# Fitting an antibody to the loops and helix of a UPF0435 protein

How does an antibody hold a surface where greasy side chains, opposite charges and exposed backbone lie side by side? That was the problem posed by UPF0435 protein FQV30_17105, from Bacilli, at a site formed by two loops and the adjoining helical residues.

The target sequence was: MDLSKPSNENVTFMIEEIKTKLRMVNVDAMKPEHFNASQYEDLRELYEMVAKRDSFSPNEMEAIASELGSLRK

The starting antibody Fv was: VH: EVQLQQSGAELVKPGASVKLSCKASGYTFTSHQIHWVKQRPGQGLEWIGLIIPSVDIEYYNEKFKTRATLTVDKSSSTAYMQLSSLTSEDSAVYYCARLNDDGDAYYFAVWGTGTTVTVSS VL: QIVLTQSPALMAASPGEKVTITCSVSSSSSTSYSHWYQQKSETSPKPWIYGTSNLASGVPIRFSGSGSGTSYSLTISSLEAEDAATYYCQQWDSQDSTFGGGTKLEIK

Co-folded model of the target and the binder:
């Protein structure tokens, strides 16, 4: 999957990968069409950080959850 | 002072559900995670999961994820845990606890009063 | 999932004795921390030691904590009757909290 190209499919993929890896519940589906270029890049950076790691502290999990919450707006 | 007041004892039948409450006071409810912990009679502590009240995101111990549901009501500063499909193994005291997120150490700084659940046929 | 094994599970000691309770971790990193809780009969657990070596508010200075890697301990330099309780260690395994099985400390 080429994440360098913004698309609705890529937004959905990245959110689902983060949600599944961190086993978060109640991460509502976000509307990919509402992502501008800056939000897309922010999500991509978050996804890539999460994808590299196998361990997250309670604060790191909360920070990731809060970042996802801010992108839901 | 920071307090977590839990609901009273529950006597329930196998197969039923129970919803326990944990009312927070003395701090900004959305500023800290709320965790839930189980303790069977004469046994140790078992972590159930957490909820992040500011964003309504939950995370569960895999053992409990199919039967436990954590929710919050921000307007009343109250956290809830619903546990379904109860068996005798669920007879326990259930605690809510507030995560301390000051500094680098993460521990349960404040514990609720506990709710005893008894599952009997 | 890490496993925290506390030793001994049950012990008795006399007032004035030095007491050491251990918490062994099945696998760990150099950045792991052990937290300890005191629980007396029919009451909620209380935070006792956090970040391996820091005393929680109100905890007497006769208590100390230490450890790293896979081995952690709680020490009481001179046991007092009020210290009779069960002590639990706790660590984070990534996002998950894990508790030890507990050490019940009784006064002779």
């Amino acid at each position: 999957m080429d994440l360098s190209k913004p698309s609705n499919e890529n937004v959905t993929f990245m959110i689902e990968e983060i949600k599944t890896k961190l086993r978060m519940v109640n991460v509502d589906a976000m509307k990919p069409e509402h992502f501008n270029a800056s939000q897309y890049e922010d999500l991509r950076e978050l996804y890539e950080m999460v994808a590299k790691r196998d361990s997250f502290s309670p604060n790191e999990m909360e920070a990731i959850a809060s970042e996802l919450g801010s992108l839901r707006k | 002072e920071v307090q977590l007041q839990q609901s009273g004892a529950e006597l329930v039948k196998p197969g039923a559900s129970v919803k326990l409450s944990c009312k927070a006071s003395g701090y900004t409810f959305t500023s800290h995670q709320i965790h839930w912990v189980k303790q069977r009679p004469g046994q140790g502590l078992e972590w159930i999961g957490l909820i992040i009240p500011s964003v309504d995101i939950e995370y569960y111990n895999e053992k409990f994820k199919t039967r436990a549901t954590l929710t919050v009501d921000k307007s009343s500063s109250t956290a809830y845990m619903q546990l379904s499909s109860l068996t005798s193994e669920d007879s326990a005291v259930y605690y809510c606890a507030r995560l301390n997120d000051d500094g680098d150490a993460y521990y349960f700084a404040v514990w609720g009063t506990g709710t005893t659940v008894t599952v009997s046929s | 999932q890490i496993v925290l094994t506390q030793s001994p599970a049950l012990m008795a000691a006399s007032p004035g004795e030095k007491v050491t309770i251990t918490c062994s971790v099945s696998s760990s990193s150099s950045t792991s921390y052990s937290h300890w809780y005191q629980q007396k009969s029919e009451t909620s657990p209380k935070p006792w030691i956090y970040g391996t070596s820091n005393l929680a508010s109100g905890v007497p200075i006769r208590f100390s904590g230490s450890g790293s890697g896979t081995s952690y301990s709680l020490t009481i330099s001179s046991l007092e009757a009020e210290d009779a309780a069960t002590y639990y260690c706790q660590q984070w395994d990534s996002q998950d909290s894990t508790f030890g099985g507990g050490t019940k400390l009784e006064i002779k």

All structures and effects on binding were computed, resting on a prediction model's judgment of the interface rather than on measurement. Numbering runs sequentially along each chain, and antibody residues are labelled heavy or light. Each mutant was made from the best design so far, the current lead.

## The cleft between loops and helix

The light Gln95Glu mutant, in CDR-L3, was set against the starting lead, and its predicted binding was inferior. Glutamine had touched target Leu22, Phe56 and Met61 and hydrogen bonded to the Leu22 backbone. Glutamate kept the backbone pairing with Phe56 but lost Leu22, probably because a carboxylate cannot donate a hydrogen bond as an amide can.

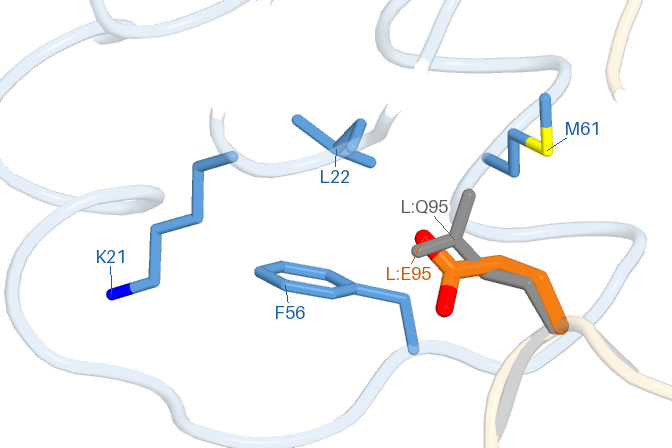
Light Gln95Glu with target Leu22, Phe56 and Met61, showing the old side chain in gray, the new one in orange and the target in blue. Only one of the repeated predictions is pictured each time, with dashes for its possible hydrogen bonds; the discussion ignores those that don't recur across predictions.

Heavy Ile57Phe, in CDR-H2, was predicted to disfavor complex formation severely. Isoleucine had nestled against target Met24, Val27 and Ala65, whereas the mutant could not be placed reliably on the target. I would infer that this hydrophobic patch had too little room for a ring.

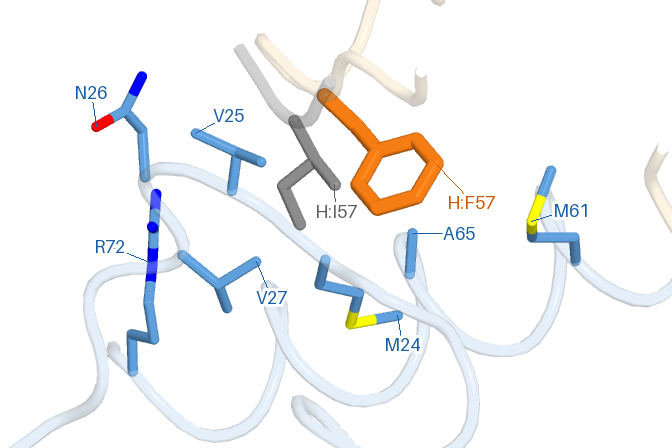
Heavy Ile57Phe with target Met24, Val27 and Ala65.

Relative to the current lead, heavy Gln33Arg in CDR-H1 made the predicted interaction far weaker. Glutamine had hydrogen bonded to target Glu62 and the Pro58 backbone. Arginine kept the backbone bond and formed a salt bridge with that glutamate, but heavy Leu50 lost target Met61, and light Gln95 lost its bond to target Leu22. The longer side chain may have unsettled the surrounding fit.

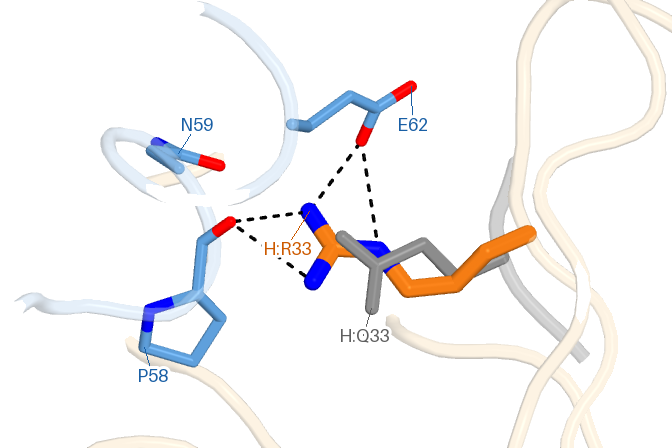
Heavy Gln33Arg with target Pro58, Asn59 and Glu62.

The heavy Tyr59Phe mutant, in CDR-H2, was predicted to be neither a stronger nor a weaker binder. Tyrosine had lain against target Leu22, Arg23 and Met61, hydrogen bonding to Arg23. Phenylalanine touched Met24 and Met61 instead, suggesting that the hydroxyl was dispensable. The starting design remained the lead.

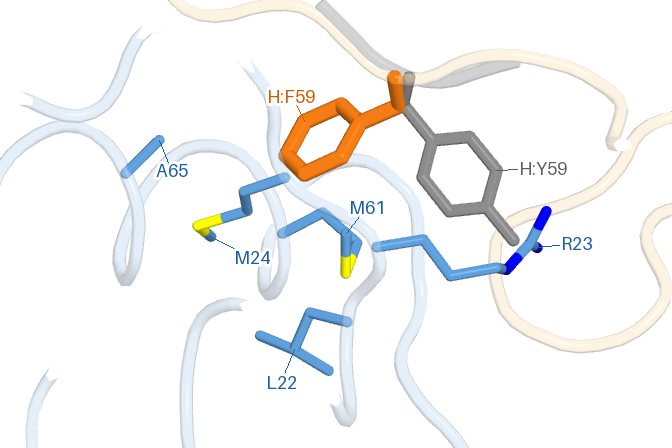
Heavy Tyr59Phe with target Leu22, Arg23, Met24 and Met61.

## Along the target helix

In the presence of heavy Tyr106Glu, in CDR-H3, predicted binding appeared enhanced, and this mutant became the current lead. Tyrosine had simply rested against target Ser57, Pro58 and Asn59. Glutamate hydrogen bonded to Ser57 and to both the side chain and backbone of Asn59. These residues sit at the start of a helix, where free backbone NH groups generally suit a carboxylate. A close approach between heavy Asp101 and the like-charged target Glu62 also disappeared, which may have helped.

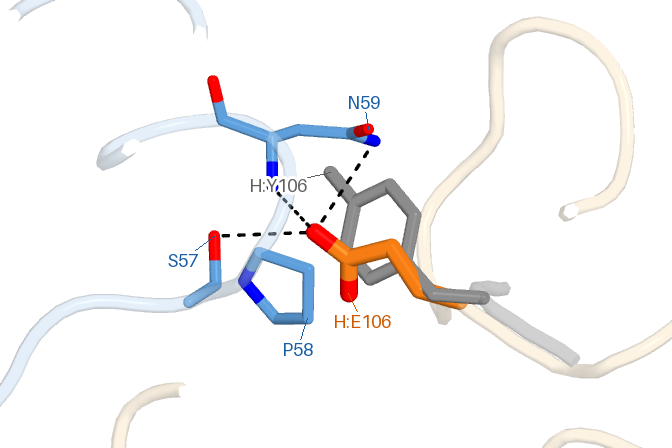
Heavy Tyr106Glu with target Ser57, Pro58 and Asn59.

The heavy His32Tyr mutant, in CDR-H1, was compared with this lead, and its computed binding was indistinguishable. Histidine had only grazed target Glu62, and tyrosine made no lasting contact, so there was apparently little at stake.

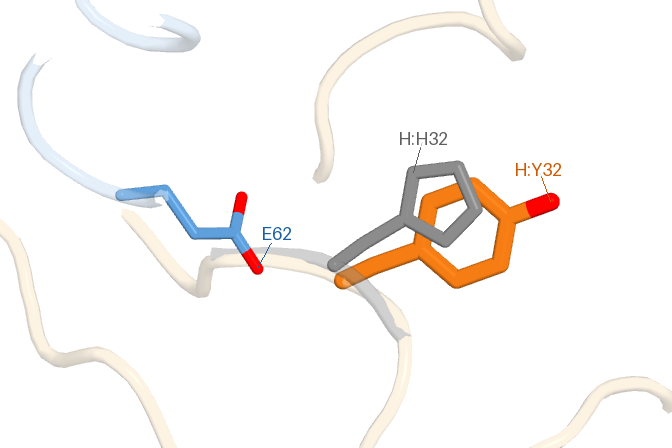
Heavy His32Tyr with target Glu62.

Heavy Ile52Asn, in CDR-H2, likely disfavored complex formation. Isoleucine had leaned on target Glu62, whereas asparagine touched Ala65 and hydrogen bonded to Ser66. Meanwhile light Gln95 lost its bond to the target Leu22 backbone. The new polar contact seemed a poor exchange for nonpolar packing against the helix.

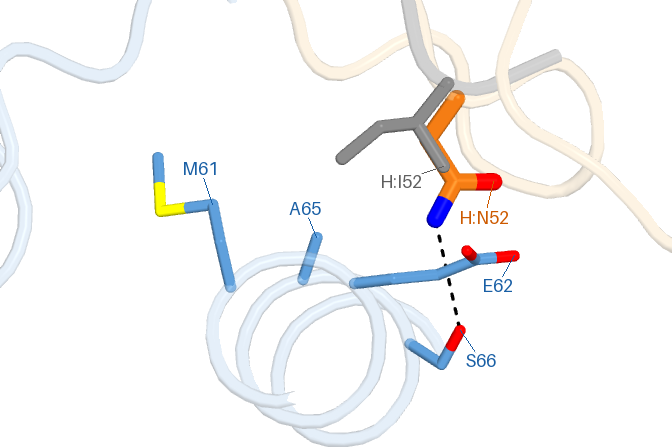
Heavy Ile52Asn with target Glu62, Ala65 and Ser66.

Relative to the current lead, heavy Asp101Leu in CDR-H3 made the predicted interaction stronger, and it was carried forward. Aspartate had by then no stable partner, while leucine reached target Asn59. Heavy Leu50 also regained target Met61, and light Gln95 settled against target Leu22 and Phe56. Removing an unpaired charge near the acidic helix may have mattered as much as the leucine's own light contact.

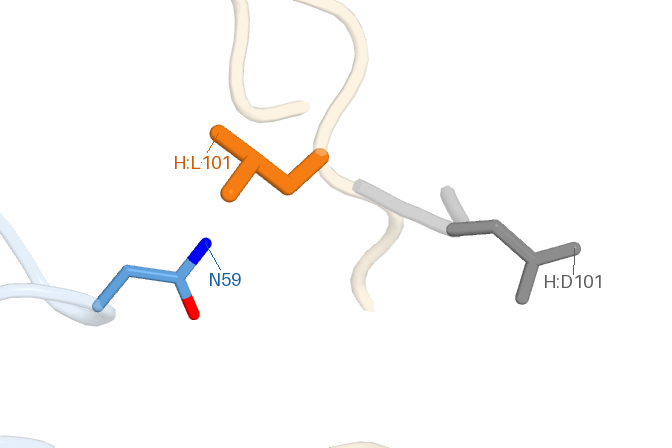
Heavy Asp101Leu with target Asn59, the old binder overlaid on the new pose.

## The target loops and their backbone

A mutant combining heavy Asp56Glu and heavy Ile57Val, both in CDR-H2, was predicted to be the stronger binder and became the current lead. Heavy residue 56 bonded to target Asn26 through its backbone, before and after. Valine kept target Met24 and Val27 and recovered Ala65, which isoleucine had lost along the way, and heavy Tyr60 gained a backbone hydrogen bond to target Arg23. A smaller side chain may have let the loop seat more closely, but neither replacement was tested alone.

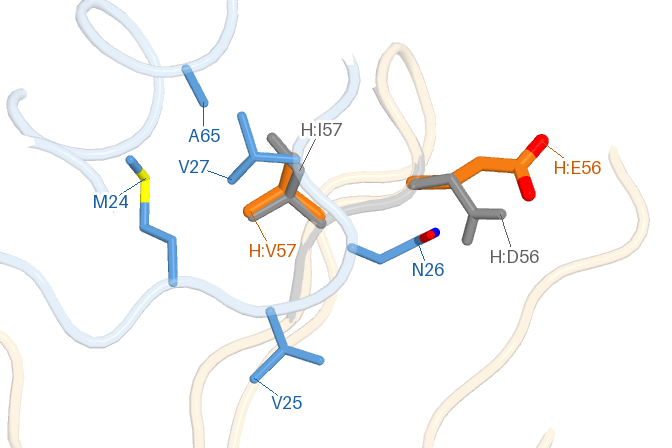
Heavy Asp56Glu and Ile57Val with target Met24, Asn26, Val27 and Ala65.

With heavy Tyr59Leu and heavy Leu101Phe together, predicted binding appeared unaffected. The new leucine retained contact with target Arg23 and Met61 but gave up Leu22 and the hydrogen bond to Arg23. Phenylalanine lay against target Asn59, which its predecessor had only brushed in the current lead. Either both replacements were tolerated or their effects cancelled.

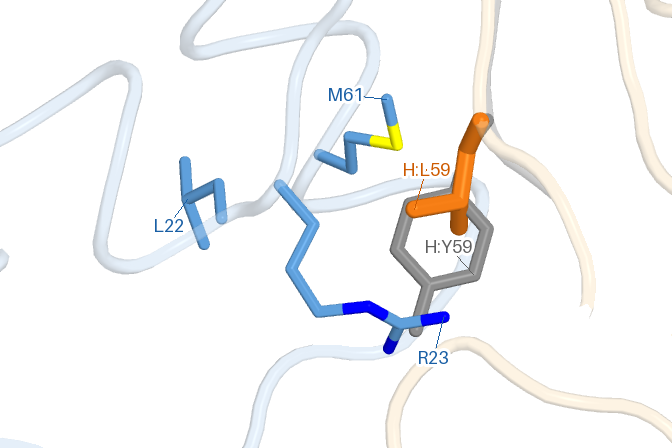
Heavy Tyr59Leu with target Leu22, Arg23 and Met61.

The light Ser94Leu mutant, in CDR-L3, was set against the current lead, and its modelled binding was inferior. Serine had touched target Ser55 and hydrogen bonded to the Phe56 backbone. Leucine kept only the Ser55 contact, and the neighboring light Gln95 no longer nestled against target Leu22. The small hydroxyl had probably helped anchor this loop.

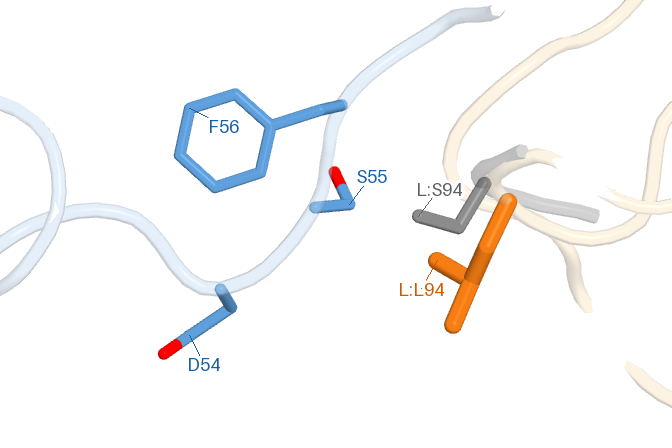
Light Ser94Leu with target Asp54, Ser55 and Phe56.

Heavy Glu58Pro, in CDR-H2, likely disfavored complex formation. Glutamate had paired backbone to backbone with target Val25. Proline still touched Val25, but that hydrogen bond vanished, plausibly because proline has no NH to donate. The disturbance spread along the strand, with heavy Glu56, Val57 and Tyr59 losing target Asn26, Ala65 and Leu22, respectively.

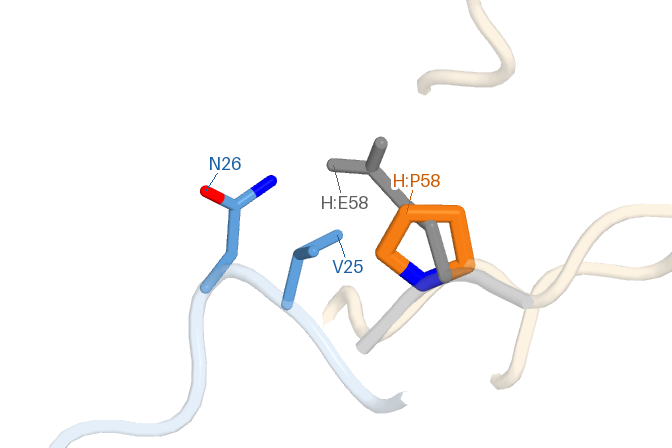
Heavy Glu58Pro with target Val25 and Asn26.

## The CDR-H2 face and its surroundings

Relative to the current lead, heavy Ile52Thr with heavy Tyr59Trp made the predicted interaction weaker. Threonine preserved the contact with target Glu62, but tryptophan kept only target Met61, surrendering Leu22 and Arg23. Heavy Ser54 gained a hydrogen bond to target Glu62, evidently not enough to compensate. The larger ring, the more polar threonine, or both could have been responsible.

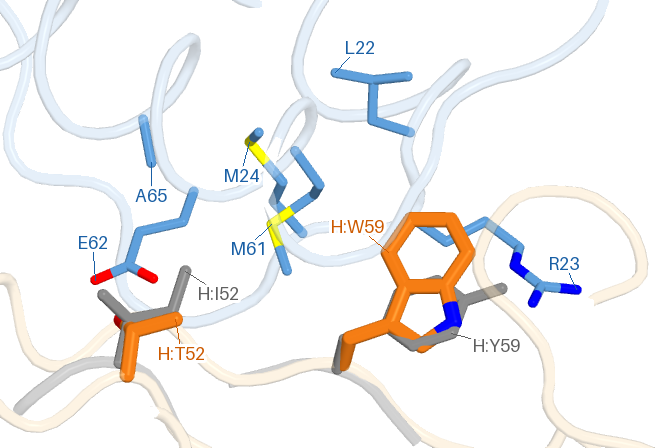
Heavy Ile52Thr and Tyr59Trp with target Leu22, Arg23, Met61 and Glu62.

A mutant carrying heavy Ile52Leu and heavy Glu58Ser was predicted to be neither stronger nor weaker. Leucine kept target Glu62 and added Met61. Serine lost the packing against target Val25 but preserved the backbone pairing. Nonpolar bulk on the helix and an intact main-chain bond seemed sufficient.

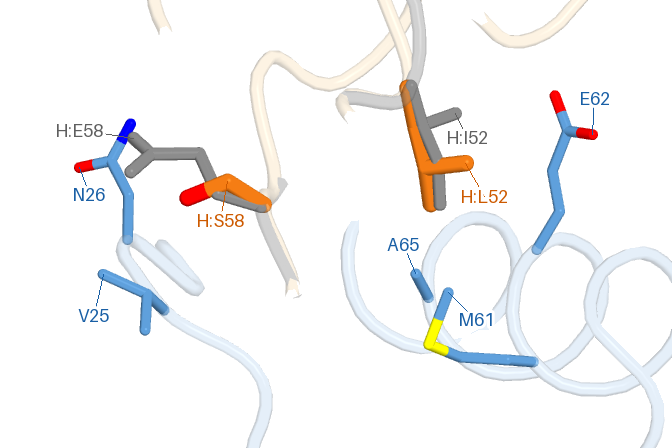
Heavy Ile52Leu and Glu58Ser with target Val25, Met61 and Glu62.

In the presence of heavy Val55Ala, computed binding appeared unaffected. Valine had only skimmed target Asn26, Ala65 and Ser66, and alanine skimmed Asn26 alone. This side chain probably contributed little.

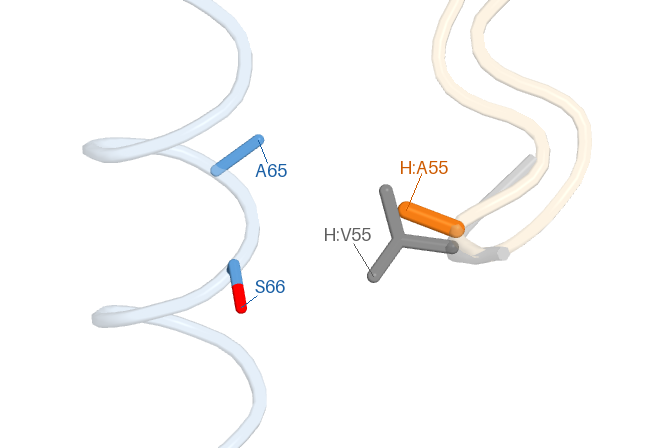
Heavy Val55Ala with target Ala65 and Ser66.

The mutant pairing heavy Glu58Leu with light Trp92Glu, in CDR-L3, was compared with the current lead, and its predicted binding was far inferior. Leucine kept the backbone bond to target Val25 and added contact with Asn26, although heavy Tyr60 lost its bond to target Arg23. Light residue 92 still touched target Pro58, but with a carboxylate in place of a broad aromatic face. I suspect the loss of tryptophan, since aromatic rings suit proline, though the pair could not be separated.

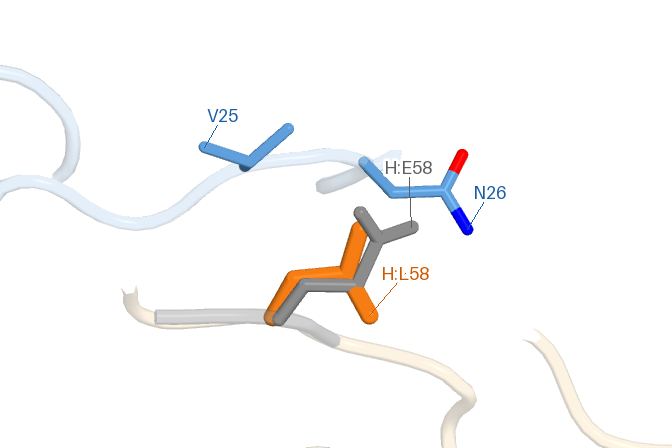
Heavy Glu58Leu with target Val25 and Asn26.

Heavy Glu58Tyr likely left complex formation unaffected. Tyrosine maintained the backbone pairing and packing with target Val25 and also touched Asn26. The position thus seemed to tolerate a large side chain without rewarding it.

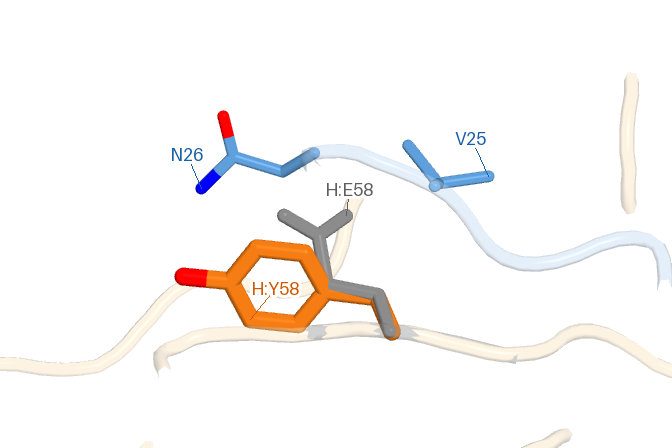
Heavy Glu58Tyr with target Val25 and Asn26.

## What the site asked of a binder

The best design carried heavy Asp56Glu, Ile57Val, Asp101Leu and Tyr106Glu. It was predicted to bind far better than the starting antibody, with a confidently modelled interface.

Its sequence was: VH: EVQLQQSGAELVKPGASVKLSCKASGYTFTSHQIHWVKQRPGQGLEWIGLIIPSVEVEYYNEKFKTRATLTVDKSSSTAYMQLSSLTSEDSAVYYCARLNLDGDAEYFAVWGTGTTVTVSS VL: QIVLTQSPALMAASPGEKVTITCSVSSSSSTSYSHWYQQKSETSPKPWIYGTSNLASGVPIRFSGSGSGTSYSLTISSLEAEDAATYYCQQWDSQDSTFGGGTKLEIK

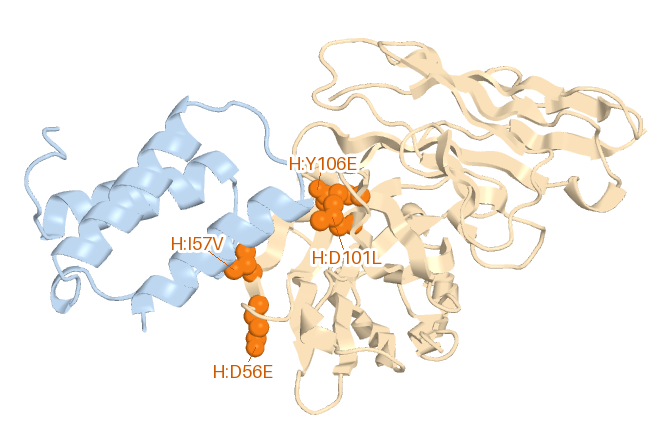
The final complex, with the target in pale blue, the binder in pale orange and the side chains that differ from the start as orange spheres.

At the target helix, the predictions favored glutamate at heavy 106 to meet Ser57 and Asn59, and a nonpolar residue over aspartate at heavy 101. They favored glutamine at heavy 33, isoleucine or leucine at heavy 52, and, less certainly, tryptophan at light 92 against target Pro58.

Along the target loops, they favored a compact aliphatic side chain at heavy 57 and a backbone NH at heavy 58 for target Val25. Tyrosine, phenylalanine and probably leucine suited heavy 59. Light Ser94 and Gln95 were best kept for their hydrogen bonds to the target backbone. Heavy Glu62 and light Asp96 formed salt bridges with target Arg23, although neither was varied.

The replacements to avoid, by these predictions, were a ring at heavy 57, proline at heavy 58, arginine at heavy 33, asparagine at heavy 52, leucine at light 94 and glutamate at light 95. A new salt bridge or hydrogen bond was not expected to pay when it came at the expense of the neighboring fit.